# A minibinder and its interface with a bacterial ATP-dependent protease

The starting design is a 92-residue minibinder that lays its strands against the loops and helices of its target, a bacterial ATP-dependent protease (possibly a single domain of it).

Target sequence: MIAKTYTYAIQGIDAVLVEVEVDIATGLPAYATVGLPDSAVRESRDRIKAALQNSGYAFPMDRITVNLAPASIKKEGSGFDLPIAIGILTAIGMVPQDQAATHVLAGELALDGRIYER

Starting binder: PKLRVTIIDINGKEHEYVLKVDEQVPVRAGDVLVKVYFWQNKDGDNKVFVRVFKDDKQKDVKQVEMKLGEKKTVTVTVDGKPVIVKLEVVPN

A model of the two together, with the target as the first chain:
């Protein structure tokens, strides 16, 4: 199961579009990030699990691969947590693909200076 | 709390489990896989997440909320065949 969401990374003074591709496969639970993630992005699983569960959604206990494209752009910080979370929900059929961008935008606005509320 | 789970697979065979919070069980019958995941949100609400796969592709998904002592039956369908999941939340 594959879902795509989009966000931005900052490169200098520019915002660069980043595609967040989430692939969920059966098997032993695993969580991997690829495409030049930093340590905060690589360690996002537990934050995302908590955020999903606090919002009323199961975190799938599956093999999850997160691909951040383009691979040439360094991805830093926890700003990718929401796009990944929405990608997970889209991949497991809880969010329609045509609504994924709306959820990411609303969450990005909520994170600008506030903690997102259930 | 614990979750008592009875899964009737696509062949009509029964499988029984007891899950603690944050536990998942896989049940395979041929090319069909059923996963049942018992979890709680931050408010302590009990949730049960049921998925069915064929050839490792997800075909159906259900999530239900359950109170202590409640019984529910969840049916997920793959290729017109039911997988029946009977659930009961019981005390520790």
């Amino acid at each position: 199961m594959i879902a795509k969401t989009y966000t931005y990374a900052i490169q200098g003074i520019d915002a660069v579009l980043v595609e967040v591709e989430v692939d969920i496969a059966t098997g032993l639970p695993a969580y991997a990030t690829v495409g030049l993630p930093d340590s905060a992005v690589r360690e996002s699983r537990d934050r995302i699990k908590a955020a999903l569960q606090n919002s009323g959604y199961a975190f799938p206990m599956d093999r999850i691969t997160v691909n951040l494209a383009p691979a040439s752009i360094k991805k830093e910080g926890s700003g990718f947590d929401l796009p990944i979370a929405i990608g997970i929900l889209t991949a497991i059929g809880m969010v329609p693909q045509d609504q994924a961008a709306t959820h990411v935008l609303a969450g990005e606005l909520a994170l600008d200076g506030r903690i997102y509320e259930r | 709390p614990k979750l008592r789970v009875t899964i009737i697979d696509i062949n009509g065979k029964e499988h029984e489990y007891v899950l603690k919070v944050d536990e998942q069980v896989p049940v395979r019958a041929g090319d069909v896989l059923v996963k049942v995941y018992f979890w709680q949100n931050k408010d302590g609400d009990n949730k049960v997440f049921v998925r069915v796969f064929k050839d490792d592709k997800q075909k159906d998904v259900k999530q239900v909320e359950m109170k202590l002592g409640e019984k529910k039956t969840v049916t997920v369908t793959v290729d017109g065949k039911p997988v029946i999941v009977k659930l009961e939340v019981v005390p520790n």

Binder Tyr37, Trp39 and Phe49 gather around target Ala58, while binder Lys35 and Arg51 form salt bridges with target Asp62. Binder Leu33, Phe53 and Asp56 meet target Thr26.

All structures and binding outcomes here come from computation, and none has been measured. Each step is compared with the working design, the best one so far.

## The central strands and their polar partners

Q: If you try Q24I in the binder, what outcome for binding do you anticipate?

A: A predicted decline. Binder Gln24, on strand 3, hydrogen-bonds to the backbone of target Met61. Isoleucine's side chain cannot make that bond, which may explain the loss, although the variant has no reliable modelled placement.

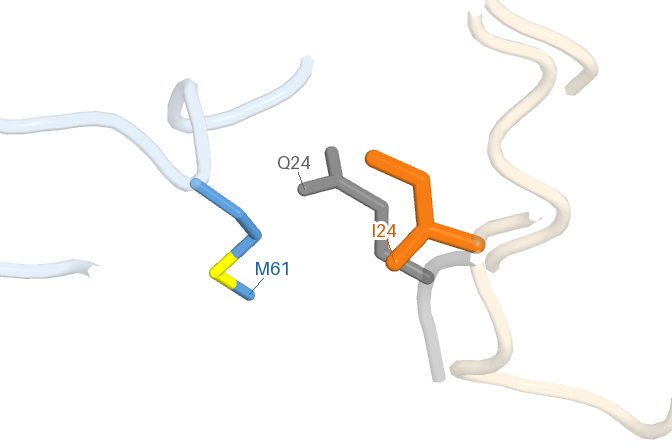
Q24I beside target Met61, with the old side chain gray, the new one orange and the target blue. The close-ups each come from a single predicted structure, whose polar contacts are dashed; the text counts only contacts that most of the models share.

Q: Consider W39Y. Does it raise, lower or preserve predicted binding?

A: It lowers it sharply. Binder Trp39, on strand 4, lies against target Gln53, Gly56, Tyr57 and Ala58. Tyrosine is also aromatic, but its hydroxyl may suit this patch poorly. Its own contacts are uncertain.

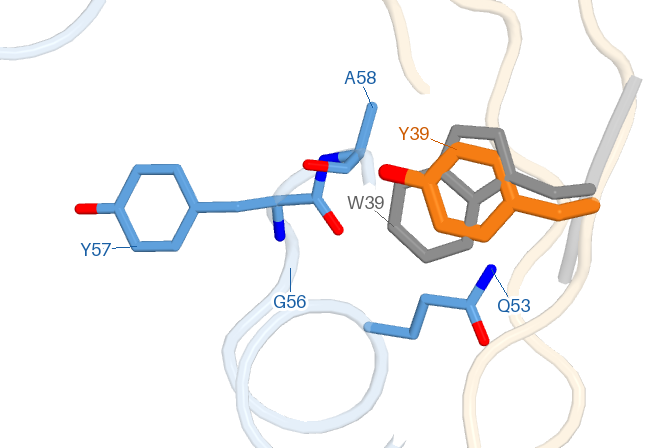
W39Y with target Gln53, Gly56, Tyr57 and Ala58.

Q: With R51N, is binding tightened or loosened?

A: Greatly loosened, by the look of the prediction. Binder Arg51 reaches from strand 5 to pair with target Asp62. The variant cannot be placed with confidence, but short, neutral asparagine cannot supply a salt bridge.

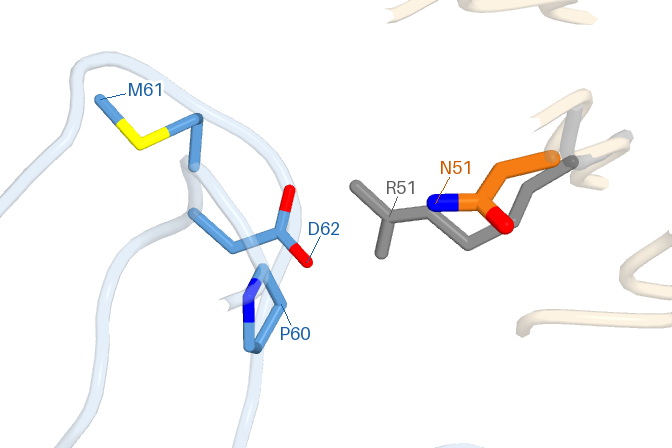
R51N overlaid on the earlier design's pose, with target Pro60, Met61 and Asp62.

Q: True or false: Y37A/Q58D boosts the binder's affinity.

A: False; predicted affinity falls steeply. Binder Tyr37 rests on target Ala58 and Met61, while binder Gln58 touches target Met1 and hydrogen-bonds to the Ile92 backbone. Alanine removes a ring and aspartate removes a hydrogen-bond donor. Either could matter, and no dependable bound structure emerges.

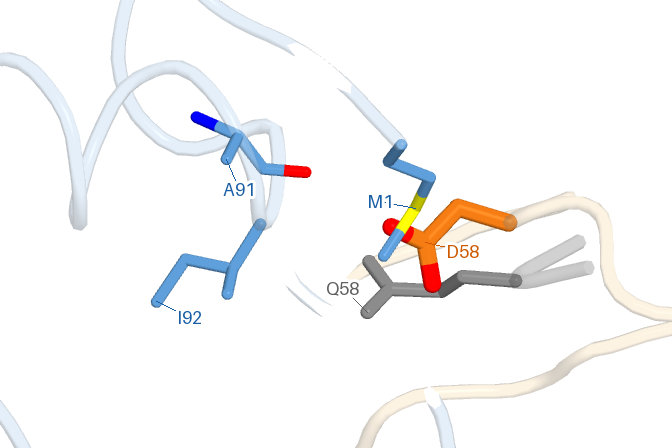
Q58D with target Met1, Ala91 and Ile92.

Q: Does Q24L impair binding to the target?

A: Yes, predicted binding is badly impaired. Like isoleucine, leucine cannot replace the hydrogen bond from binder Gln24 to target Met61, suggesting that the amide matters. With neither variant reliably placed, leucine's larger penalty is unexplained.

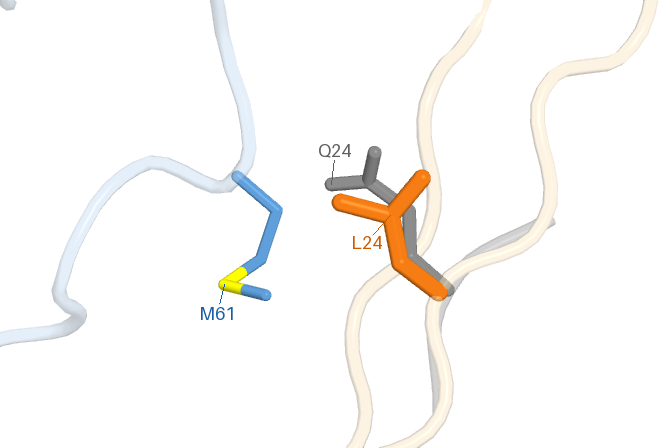
Q24L overlaid on the earlier design's pose, beside target Met61.

Q: What do you anticipate for binding if you try V34T?

A: Essentially no predicted change. Neither valine nor the similarly shaped threonine makes lasting target contact from this strand 4 position, which probably points away from the interface. Binder Val34 stays.

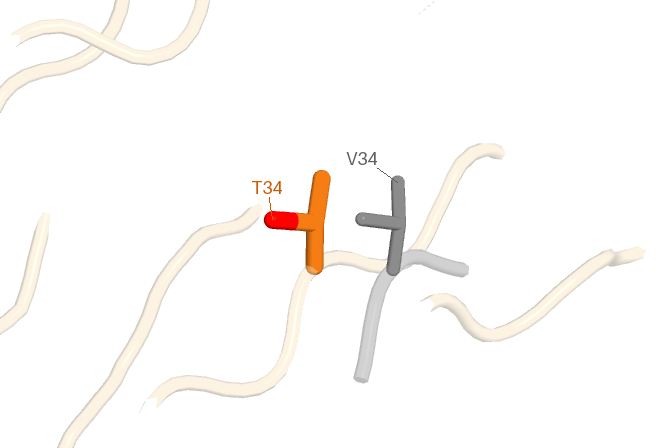
V34T, with no target residue near enough to draw.

Q: Consider K35R/D56G. Is binding raised, lowered or preserved?

A: It is predicted to be much lower. Binder Lys35 pairs with target Asp62, and binder Asp56 hydrogen-bonds from a loop to target Thr26. Arginine keeps the charge but changes its geometry, while glycine removes a side chain and may loosen the loop. The new contacts are unclear, and neither mutation can be singled out.

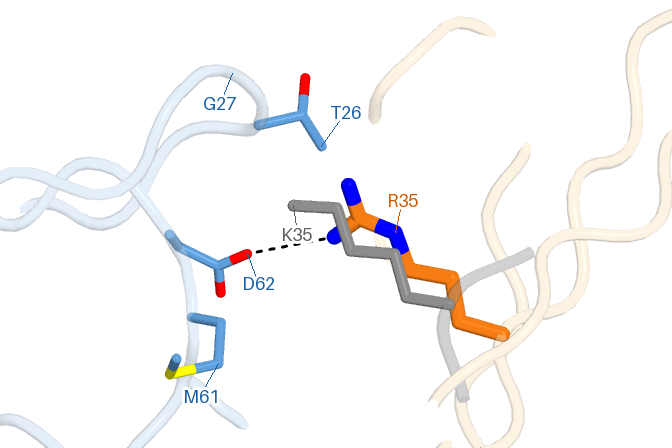
K35R with target Thr26, Gly27, Met61 and Asp62.

Q: With Y37V, does the binder hold more tightly or more loosely?

A: Far more loosely, as modelled. Short, branched valine probably cannot span target Ala58 and Met61 as binder Tyr37 does. The variant's position is unresolved, but being nonpolar seems insufficient here.

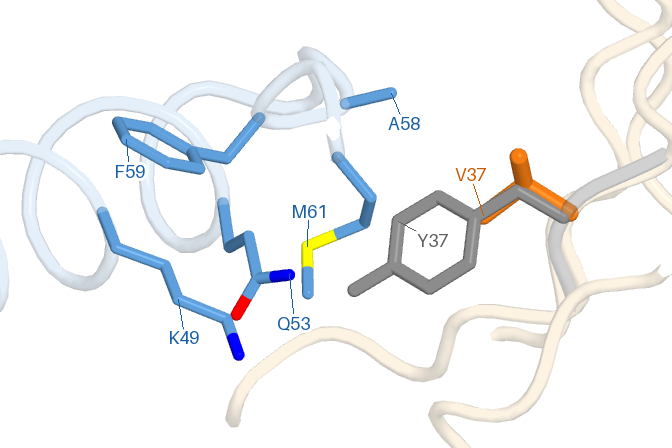
Y37V overlaid on the earlier design's pose, with target Lys49, Gln53, Ala58, Phe59 and Met61.

## The flanks at target Lys49 and Thr26

Q: True or false: D22L/L33F increases affinity for the target.

A: False; computed affinity goes down. Leucine cannot keep the salt bridge from binder Asp22 to target Lys49, and phenylalanine may crowd the spot where binder Leu33 meets target Thr26. No trustworthy complex is available to help separate these possibilities.

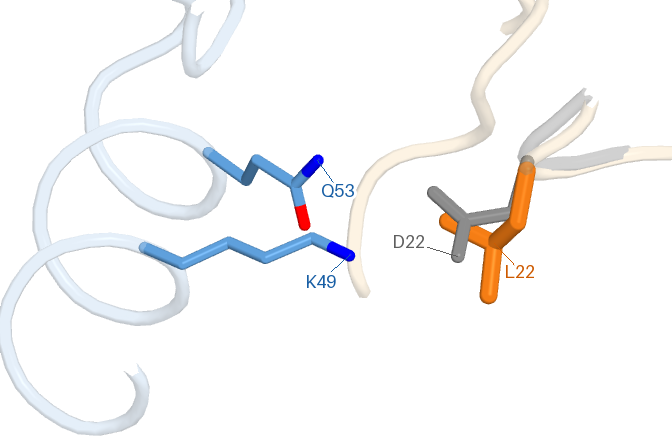
D22L overlaid on the earlier design's pose, with target Lys49 and Gln53.

Q: Does L33A impair binding?

A: Yes, binding is expected to weaken. Binder Leu33 reaches from strand 4 to target Thr26, whose methyl group offers a small nonpolar surface. Alanine is probably too short to cover it, though the variant's placement is uncertain.

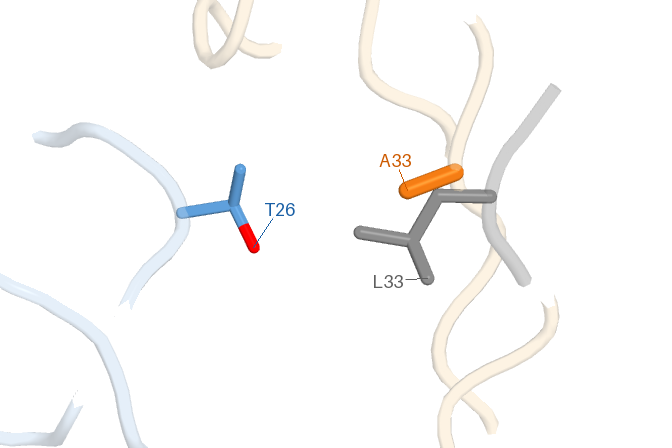
L33A beside target Thr26.

Q: If you try L33T/F53K, what outcome do you expect?

A: A large decline in predicted binding. Binder Leu33 and Phe53 both press against target Thr26. A smaller polar residue and a charged one plausibly disrupt that nonpolar cover, but their contacts and separate effects are unknown. The starting sequence remains the working design.

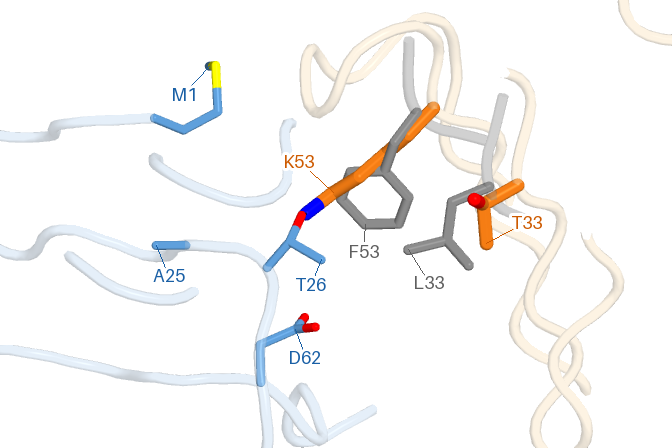
L33T/F53K with target Met1, Ala25, Thr26 and Asp62.

## The rim and binder strand 6

Q: Consider D31N/K47F. Does it raise, lower or preserve binding?

A: It raises predicted binding, and both mutations join the working design. Binder loop position 31 has no lasting target contact before or after. On strand 5, Lys47 only grazes target Gly56, and Phe47 has no steady partner.

Elsewhere, binder Lys42 gains a backbone hydrogen bond to target Asn54, and binder Gln63 meets target Tyr116. Binder Phe49 and Asp56 lose their respective contacts with target Ile92 and Thr26. The benefit may be indirect and cannot be assigned to either mutation.

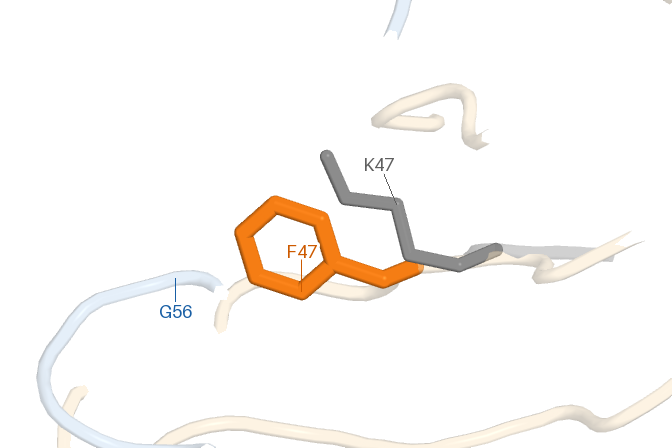
K47F beside target Gly56.

Q: With E65Q, is binding tightened or loosened?

A: Tightened, according to the prediction, so Gln65 is carried forward. Binder Glu65, on strand 6, shares a backbone-to-backbone hydrogen bond with target Glu117, whereas Gln65 has no persistent contact. Binder Leu33 and Asp56 regain contact with target Thr26, and binder Gln63 leaves target Tyr116. Removing a negative charge near target Glu117 may ease repulsion.

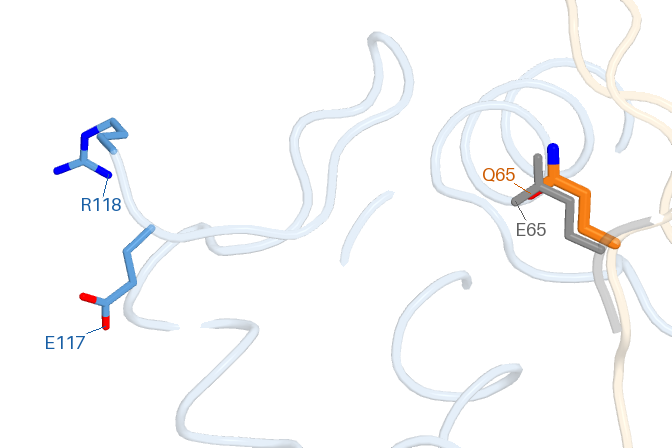
E65Q with target Glu117 and Arg118.

Q: True or false: Q58L boosts affinity.

A: False; predicted affinity drops. Binder Leu58 touches target Met1 and Ile92 but lacks glutamine's hydrogen bond to the Ile92 backbone. Target Thr26 also loses binder Phe53 and Asp56, while gaining packing from Lys35. Nonpolar contact apparently does not repay the lost bonds, and Gln58 stays.

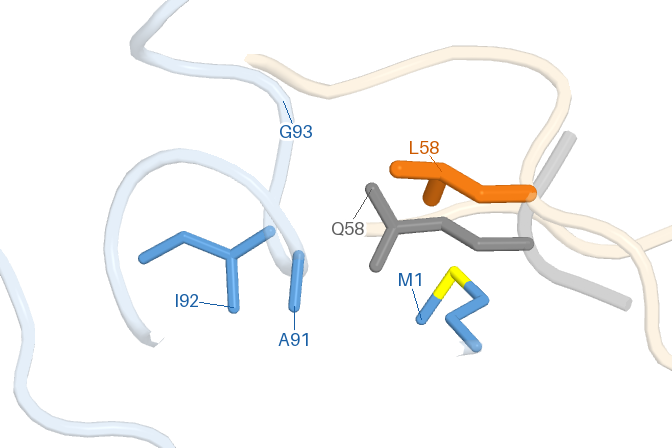
Q58L with target Met1, Ala91, Ile92 and Gly93.

Q: Does V61M impair binding to the target?

A: No, it improves predicted binding and enters the working design. Binder Val61 merely brushes target Ile92, whereas methionine reaches target Gly93 and Met94. Binder Phe49 also gains contact with target Met94, although binder Tyr37 leaves target Ala58. The longer, flexible side chain seems to fill space that valine cannot.

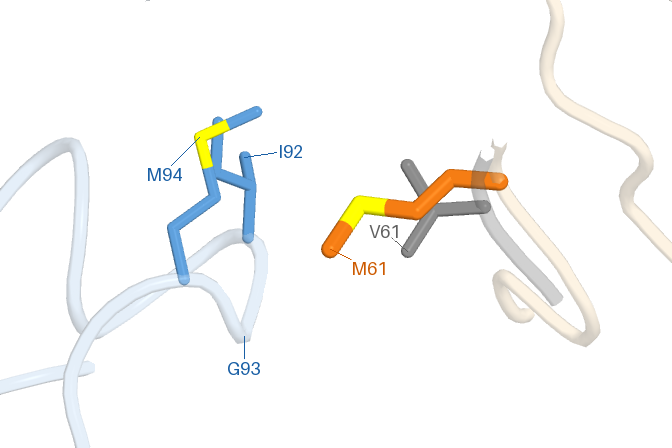
V61M with target Ile92, Gly93 and Met94.

Q: If you try M61F in the binder, what do you anticipate?

A: A steep decline in computed binding, so methionine stays. Phenylalanine keeps contact with target Met94 but loses Gly93, and binder Lys35 and Asp56 lose their hydrogen bonds to target Thr26. A rigid ring may fit this surface poorly and shift the binder.

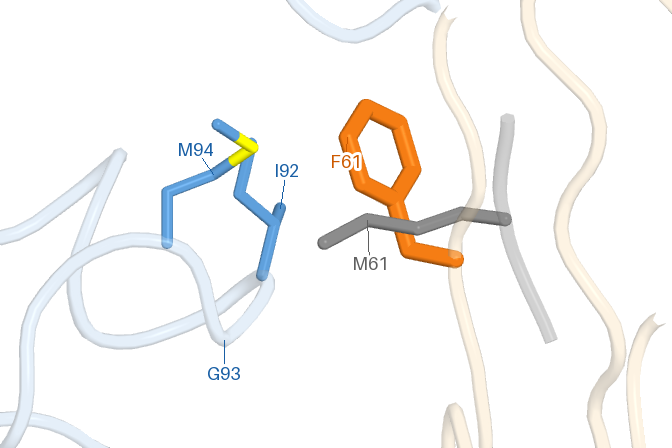
M61F with target Ile92, Gly93 and Met94.

## Binder strand 4 and its adjoining loop

Q: Consider K35R/K42I. Does binding rise, fall or hold?

A: It is predicted to fall a long way, and the pair is not kept. Binder Arg35 retains the salt bridge to target Asp62, trading a hydrogen bond to the Thr26 backbone for bonds to the target's Gly27 and Met61 backbones. Binder Ile42 preserves lysine's contacts with target Asn54. Binder Phe47, Phe49 and Gln63 even gain contacts with target Gly56, Ile92 and Ala58, respectively. These contacts do not explain the loss, and no step isolates either mutation.

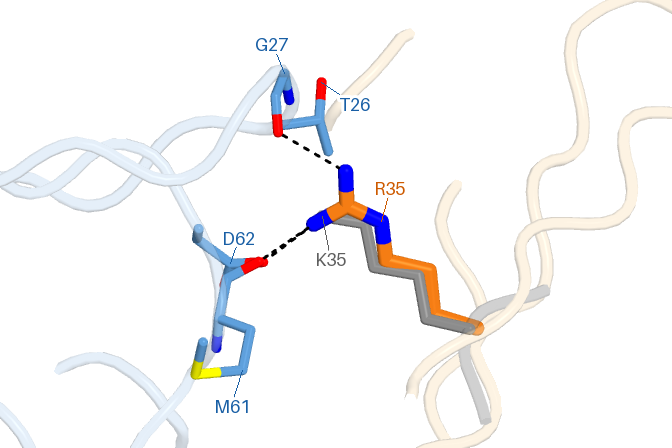
K35R with target Thr26, Gly27, Met61 and Asp62.

Q: With W39F, is binding tightened or loosened?

A: Seemingly neither, as modelled, and Trp39 stays. Phenylalanine covers the same target residues: Gln53, Gly56, Tyr57 and Ala58. Binder Tyr37, Asn41 and Phe47 gain contacts with target Ala58, Asn54 and Gly56, respectively. Since a smaller ring is tolerated, tyrosine's earlier penalty probably comes from its hydroxyl.

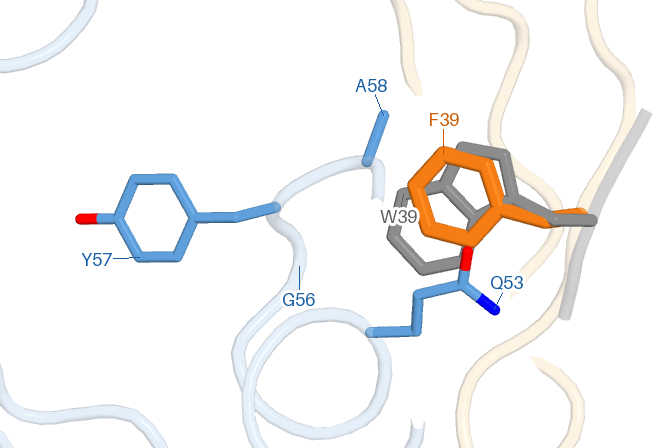
W39F with target Gln53, Gly56, Tyr57 and Ala58.

## The whole interface

The best design carries D31N/K47F/V61M/E65Q. It has a confidently modelled interface and is predicted to bind far better than the start.

Final binder: PKLRVTIIDINGKEHEYVLKVDEQVPVRAGNVLVKVYFWQNKDGDNFVFVRVFKDDKQKDMKQVQMKLGEKKTVTVTVDGKPVIVKLEVVPN

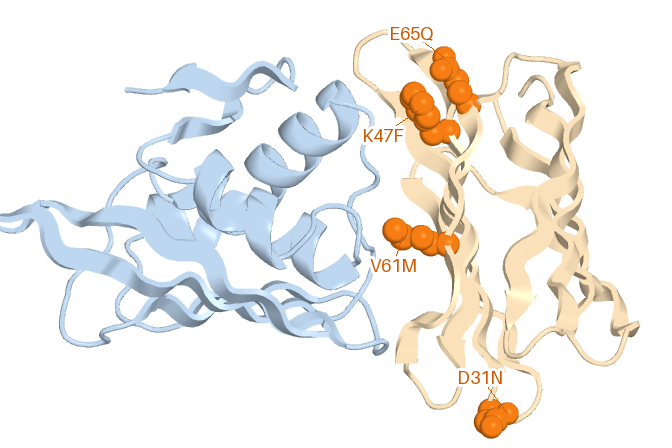
The final complex, with the target pale blue, the binder pale orange and side chains that differ from the start as orange spheres.

The predictions favor an aromatic center on the binder: tryptophan or phenylalanine at 39 against target Gln53 and Gly56 through Ala58, and tyrosine at 37, which in the final complex rests on target Met61 and hydrogen-bonds to Gln53. Binder Phe49 adds packing on target Ala58 and Met94, though it is never varied. On the flanks, they favor binder Leu33, alongside Phe53, over target Thr26, and flexible methionine at binder position 61 against target Gly93 and Met94.

Among polar groups, they favor binder Gln24 and Gln58 for bonding to the target backbone, Arg51 opposite target Asp62, and neutral glutamine over glutamate at binder position 65. Support for binder Asp22, Asn31, Lys35, Lys42, Phe47, Phe53 and Asp56 is less direct, since it comes from paired mutations.

In the binder, the predictions argue against replacing the amides at 24 and 58 with nonpolar side chains, shrinking the residues at 33 and 37, giving up the long, charged side chain at 51, adding a ring hydroxyl at 39, or putting rigid phenylalanine at 61.